User: The target is a bacterial NTP pyrophosphohydrolase MazG-like domain-containing protein.

Target sequence: MTGNEYQVLAMRTCSITEDPEAKLRHGVFGLASEAGEVSGIFQKVYQGHELDIDHVVKECGDCLWMIAEILDTLDIELEECMEMNISKLKARYPDGFEPEKSLHRKVGDV

Starting minibinder: HHEEEEERERLEREKERLKAEIMFLIAELLDIMEQIMEVLDEMKRSEGDEEESERLMEELFELLREFFETDFELVDVLFELLEAKRALQ

Structure prediction before any mutation:
């Protein structure tokens, strides 16, 4: 499945069809809300639970849905953003992703 | 009406700049999400190594912090975009 095919399929489940500003707000605030769900998973770990890796993966999928909604509202194809992201990764990791080297880089070094 | 046309052109350029900024922020979010997925995979491979698992957990927390920071920037850009659109009405 391509990113653009995903975007089309995801938008079939979007209930906001006639109000672009409401749709944009829904995507942007929804994305922040899904990040909060991931934060809750870590809170449970600090309370003594095991990290629920499958749940974090699921919440990342929910984030992707919200990103697809934002981009659809702006008439931007998801693959356009994916291509920009790949270019950033090639500049950051020119020899491919290496876990040891990745762990020593600061996330905010962009 | 000359001032009105200049203001309209400025607002249209502002809208295009804000849309481009949203696209760059989303590309950053996608990058962070890919890093999260890689760290999660490393955690599965490092099961039983407590020191490595603690380092990976700290990395996940740092990635989540960056995701929130980028996400809040996206919210700010959203409000700027909506303001520019209303001014063009």
């Amino acid at each position: 499945m391509t990113g653009n095919e995903y975007q089309v399929l995801a938008m079939r489940t979007c209930s906001i069809t006639e109000d672009p500003e409401a749709k944009l707000r829904h995507g942007v605030f929804g994305l922040a809300s899904e990040a909060g769900e991931v934060s809750g998973i870590f809170q449970k770990v600090y309370q003594g639970h095991e990290l629920d890796i499958d749940h974090v993966v699921k919440e990342c999928g929910d984030c992707l849905w919200m990103i697809a909604e934002i981009l659809d509202t702006l008439d931007i194809e998801l693959e356009e953003c994916m291509e920009m992201n790949i270019s950033k990764l090639k500049a950051r990791y020119p020899d491919g992703f290496e876990p040891e080297k990745s762990l020593h880089r600061k996330v905010g070094d962009v | 009406h000359h001032e009105e046309e200049e203001e309209r052109e400025r607002l249209e350029r502002e809208k295009e700049r804000l849309k481009a900024e949203i696209m760059f922020l989303i590309a950053e979010l996608l990058d962070i999400m890919e890093q999260i997925m890689e760290v999660l995979d490393e955690m599965k491979r490092s099961e039983g190594d407590e020191e490595e698992s603690e380092r990976l957990m700290e990395e996940l927390f740092e990635l989540l912090r960056e995701f929130f920071e980028t996400d809040f920037e996206l919210v700010d850009v959203l409000f700027e975009l909506l303001e520019a659109k209303r001014a063009l009405q």

Expert: All structures and effects on binding here are presumably fair estimates from a structure prediction, and none has been measured.

User: The first candidate makes F68→M and V75→M in the binder's second helix. F68 lies against target A35, G36 and S39, and V75 against target V28 and F29. What happens?

Expert: Predicted affinity is lower, so the starting sequence remains the working design. Binder M68 keeps only target S39, while M75 shifts to target A32. A flat ring probably covers the small alanine and glycine better than a flexible chain does, though either mutation could be responsible.

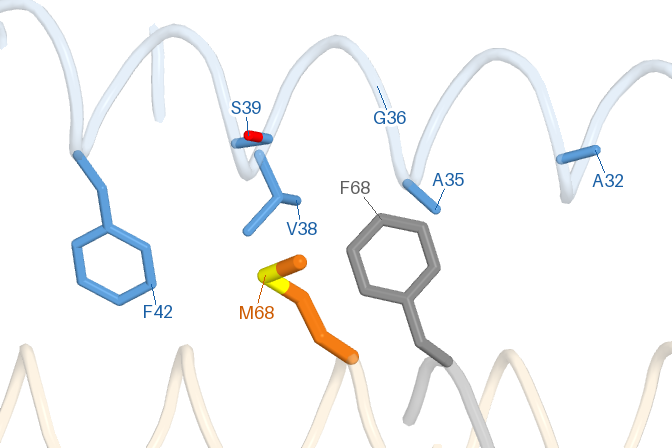
Binder F68→M near target A35, G36 and S39, with the old side chain gray, the new one orange and target residues blue. Each close-up shows one of several predicted models, with close polar atoms joined by dashes; the text counts only contacts that most of the models share.

User: What about binder L63→M with L82→F? L63 has no lasting target contact, and L82 meets target E21 and R25.

Expert: The calculation disfavors the pair, and it is dropped. M63 still makes no steady contact. F82 trades target R25 for L24, and binder V75 and L78 lose target F29 and R25, respectively. The larger ring may disturb packing along this end of the helix.

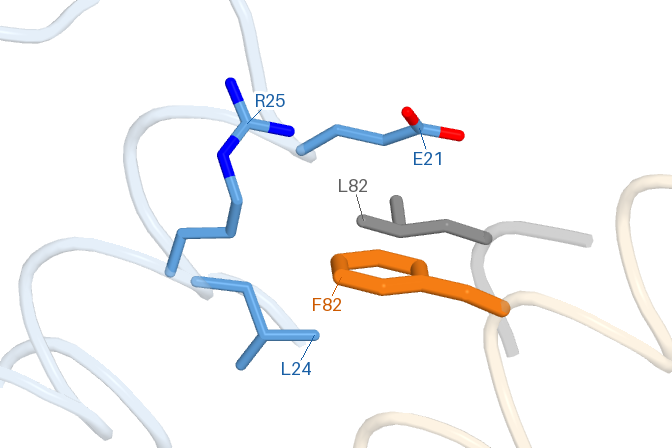
Binder L82→F beside target E21, L24 and R25.

User: How do binder E42→Q and L60→G fare? E42 has no regular partner on the target, while L60 rests on target F42.

Expert: This candidate is far inferior by the score, and its placement on the target is uncertain. Glycine removes the side chain that meets target F42 and tends to destabilize helices, a plausible cause, although E42→Q may contribute.

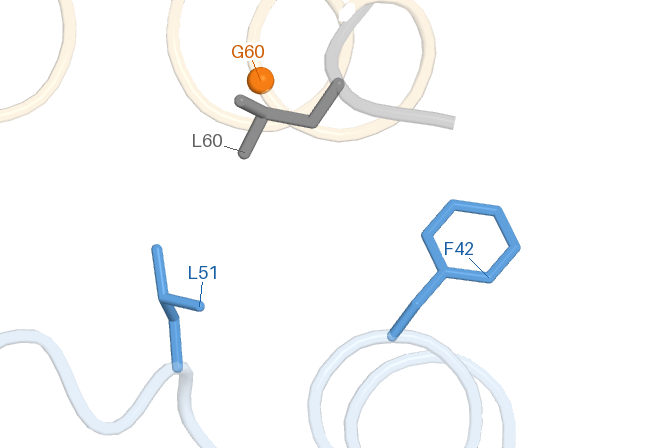
Binder L60→G with target F42 and L51.

User: Next come D31→P and E38→Y in the binder's first helix. D31 grazes target N85 and L89, and E38 has no stable contact.

Expert: Predicted affinity is much lower. P31 sits against target N85, Y38 finds no partner, and binder M33 moves from target C60 to I67. Proline lacks the backbone NH needed for helical hydrogen bonding, so it may distort the helix despite making a contact.

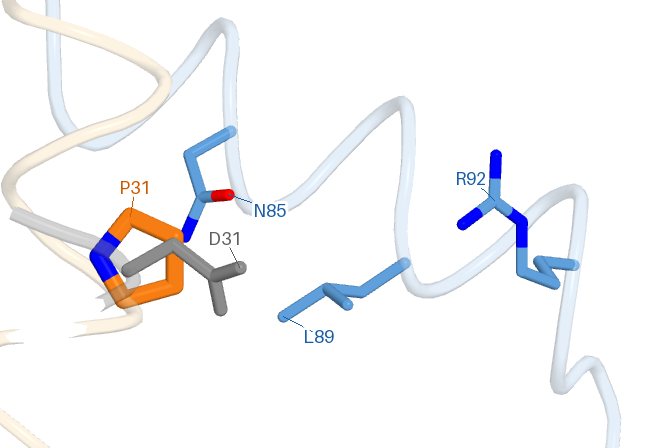
Binder D31→P near target N85, L89 and R92.

User: And binder F24→Y with V75→Q? F24 touches target M84 and has a backbone hydrogen bond with target K88. V75 touches target V28 and F29.

Expert: The score is essentially level, and the working design stays as it is. Y24 keeps the hydrogen bond and leans on target K88 in place of M84, while Q75 retains only target V28. Both sites seem to tolerate some polarity, unless the two effects cancel.

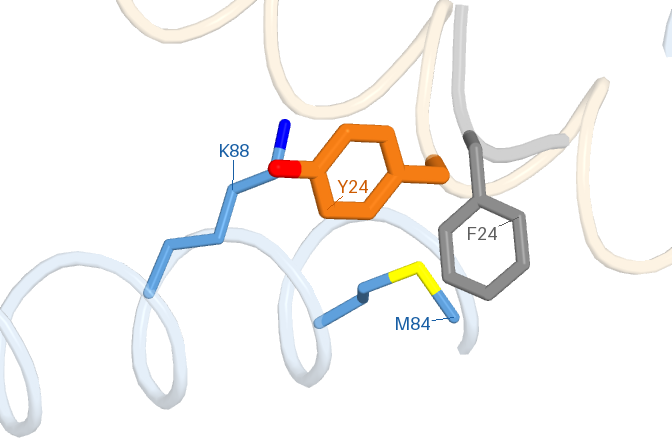
Binder F24→Y beside target M84 and K88.

User: Suppose binder K19→F accompanies L63→M. K19 lies against target L74, and L63 has no steady contact.

Expert: The calculation strongly disfavors this and yields no reliable binding arrangement. Phenylalanine might seem a natural neighbor for leucine, but it removes a charge and adds rigid bulk. L63→M also appears in an earlier disfavored pair, so the cause is unresolved.

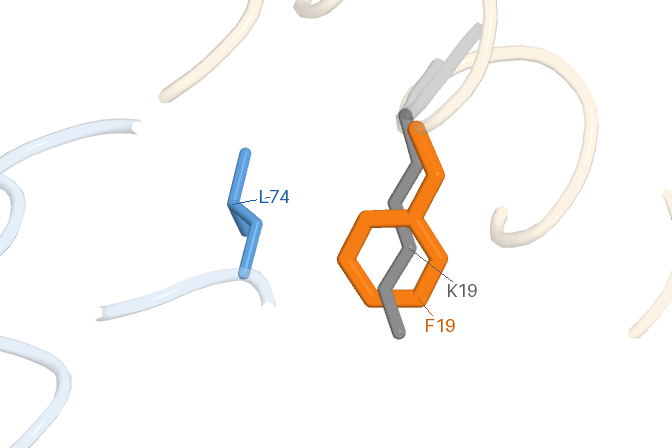
Binder K19→F near target L74, with the variant overlaid on the working design's pose.

User: What do binder F24→W and M43→I do? F24 meets target M84 and K88, and M43 meets target L51.

Expert: They are inferior by the score. W24 lies along target K88 but loses M84 and the hydrogen bond that tyrosine preserves. I43 only skims target L51 and I53. Tryptophan may be too bulky, or isoleucine too short to replace methionine's reach.

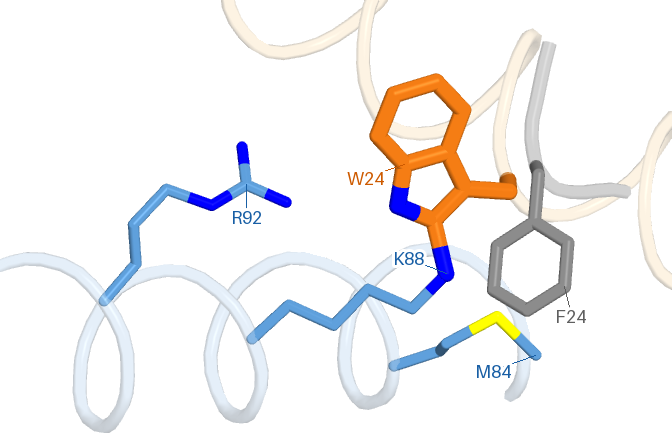
Binder F24→W among target M84, K88 and R92.

User: Take binder E42→M and L82→Q. E42 lacks a lasting contact, and L82 rests against target E21 and R25.

Expert: Predicted affinity is far lower, with no dependable placement of the binder. Leucine probably suits the carbon stems of those charged target residues, which polar glutamine would cover less well. Losing binder E42 could matter too.

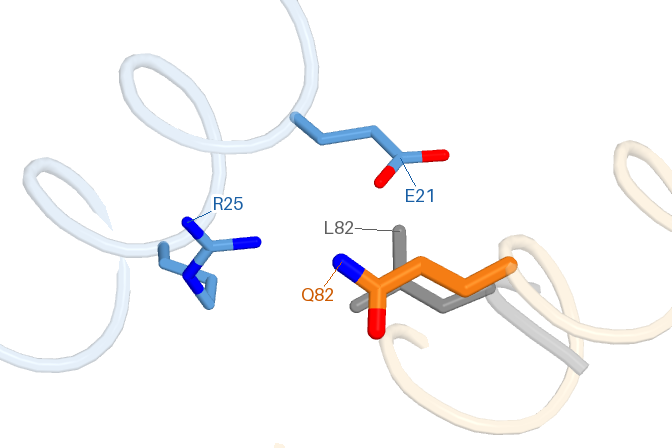
Binder L82→Q beside target E21 and R25.

User: How about binder E38→I with L74→T? E38 has no consistent target partner, while L74 touches target V28.

Expert: This pair is heavily disfavored by the calculation, and the docking becomes uncertain. Both new residues branch at the beta carbon, which helices accommodate less readily. Threonine also brings a hydroxyl toward a nonpolar patch, so folding and packing could both suffer.

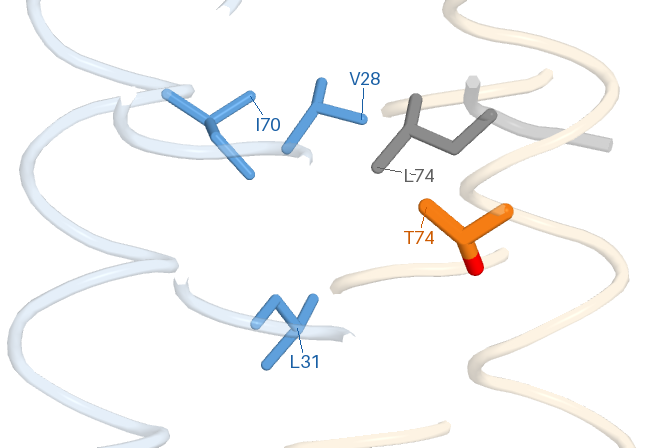
Binder L74→T near target V28, L31 and I70.

User: Now binder E38→Q and F79→E. E38 makes no steady contact, and F79 lies against target F29.

Expert: By the score, the candidate is greatly inferior. Q38 still has no partner. E79 gives up target F29 for a salt bridge with target R25, and binder R86 pairs with target E21. Exposed ion pairs may be poor compensation for aromatic packing. However, every E38 replacement comes with a large drop, which its contacts do not explain.

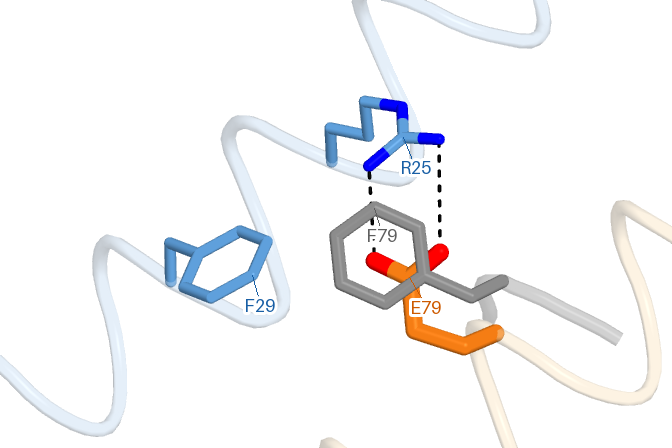
Binder F79→E with target R25 and F29.

User: What follows from binder E34→V and L60→W? E34 has no regular contact, and L60 touches target F42.

Expert: Predicted affinity is sharply lower, and no trustworthy pose emerges. Tryptophan may overcrowd the space beside target F42, while valine is a poorer helix former than glutamate.

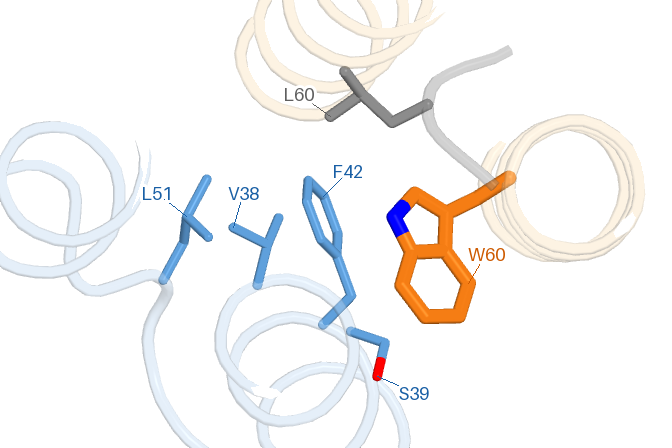
Binder L60→W near target V38, S39, F42 and L51.

User: And binder K44→L with L60→Y? K44 lies against target I53, and L60 against target F42.

Expert: The calculation disfavors them by a wide margin, again leaving the complex poorly defined. With the glycine and tryptophan candidates, this suggests that binder position 60 needs a medium-sized nonpolar side chain. Each includes a second mutation, so that remains an inference.

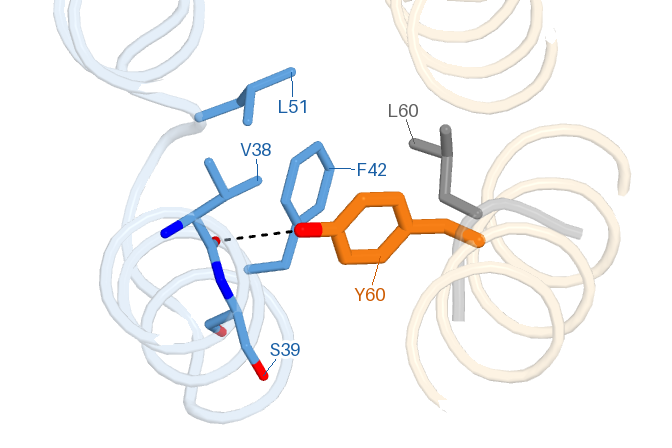
Binder L60→Y near target V38, S39, F42 and L51.

User: Consider binder F24→P and F79→D. F24 contacts target M84 and K88, and F79 contacts target F29.

Expert: The result is far inferior by the score, with no credible placement. Proline probably disrupts the first helix, and aspartate puts a charge where an aromatic ring meets the target. Either could be enough.

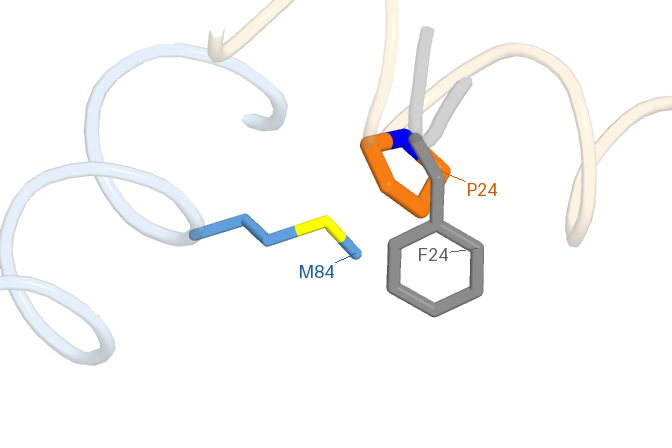
Binder F24→P beside target M84.

User: What if binder E59→L is paired with L82→F? E59 has no lasting contact, while L82 meets target E21 and R25.

Expert: Predicted affinity is lower. L59 makes no steady contact, and F82 again exchanges target R25 for L24. Binder V75 and L78 lose the same contacts as in the other F82 candidate. That repetition points toward the ring as the cause.

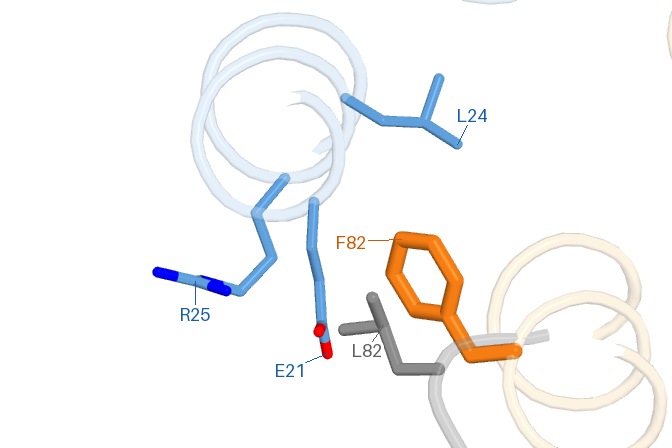
Binder L82→F with target E21, L24 and R25.

User: How do binder M33→L and F61→A fare? M33 touches target C60, C63 and L64, and F61 has no stable target contact.

Expert: The calculation favors this candidate, which becomes the working design. L33 keeps target C60 and C63 but loses L64, and A61 now touches target F42. Leucine has less flexibility to lose on binding, and removing the ring may let the second helix settle closer. Neither mutation can be credited separately.

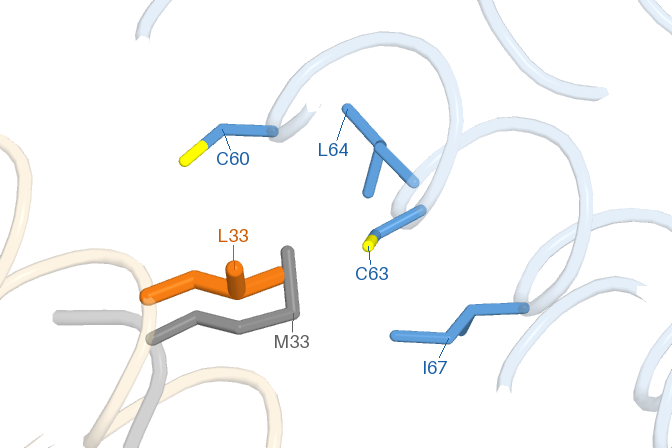
Binder M33→L among target C60, C63, L64 and I67.

User: From that design, what about binder A27→M and D71→T? A27 sits against target M84 and N85, and D71 against target L31 and A32.

Expert: Predicted affinity is much lower and the binding arrangement is uncertain, so neither is kept. Methionine may not fit where alanine approaches the target so closely. Branched threonine could also disturb the fit beside target A32.

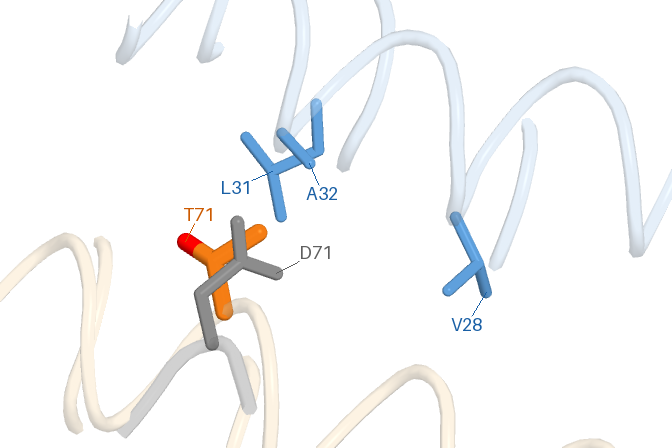
Binder D71→T near target V28, L31 and A32, with the variant overlaid on the working design's pose.

User: And binder A27→S with L29→A? A27 touches target M84 and N85, while L29 just brushes target L31 and I67.

Expert: This candidate is superior by the score, and both mutations are kept. S27 lightly contacts target C81, M84, N85 and K88, and A29 skims target I67. Elsewhere, binder I26 gains target I67, M57 gains target Y46 and V75 regains target F29, while A61 loses target F42 and F79 loses target F29. Keeping position 27 small while trimming position 29 may let neighboring side chains seat better, though the individual effects are unknown.

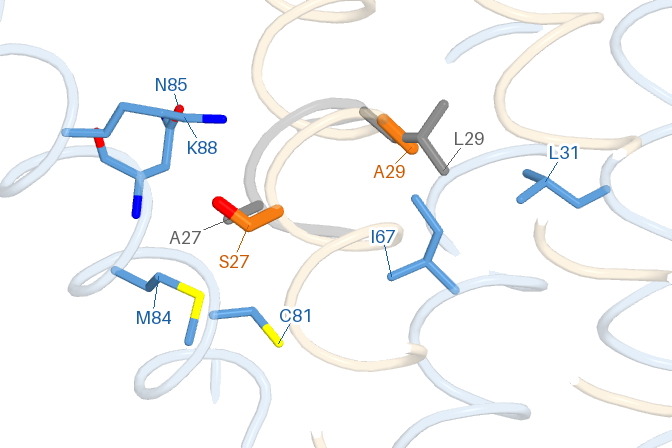
Binder A27→S and L29→A near target L31, I67, C81, M84, N85 and K88.

User: Which design comes out best overall?

Expert: The one carrying A27→S, L29→A, M33→L and F61→A. Its predicted affinity is far higher than the starting design's, and its interface is modelled with confidence.

Final sequence: HHEEEEERERLEREKERLKAEIMFLISEALDILEQIMEVLDEMKRSEGDEEESERLMEELAELLREFFETDFELVDVLFELLEAKRALQ

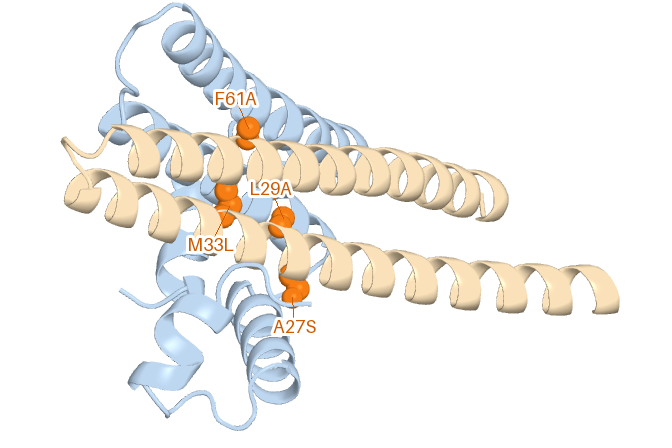
The whole final complex, with the target pale blue, the binder pale orange and side chains that differ from the start as orange spheres.

User: What does this target want from a binder?

Expert: The predictions favor two intact helices presenting a long, mostly nonpolar face. On the binder's first helix, I22, M23, I26 and L30 cover the target patch formed by I67, L71, L74, I76, C81 and M84. Binder L33, M37, L40 and M43 continue across target C63, C60, V57, V56, I53 and L51, with binder K44 forming a salt bridge to target D54.

On the second helix, binder M57, L60 and L64 surround target F42. The rings of binder F67 and F68 cover the region around target A35, with binder D71 against target A32. Binder V75, L78 and L82 extend the interface over target F29, V28, R25, L24 and E21.

The favored candidates have small residues at binder positions 27, 29 and 61 and leucine at 33, while leucine appears best suited to 60 and 82. The predictions argue against proline or glycine within the helices, oversized rings at 24, 60 or 82, and acids at 79. They also suggest caution in replacing binder E38 or E42, although neither contacts the target steadily. Because every candidate pairs two mutations, these preferences for single positions remain inferences.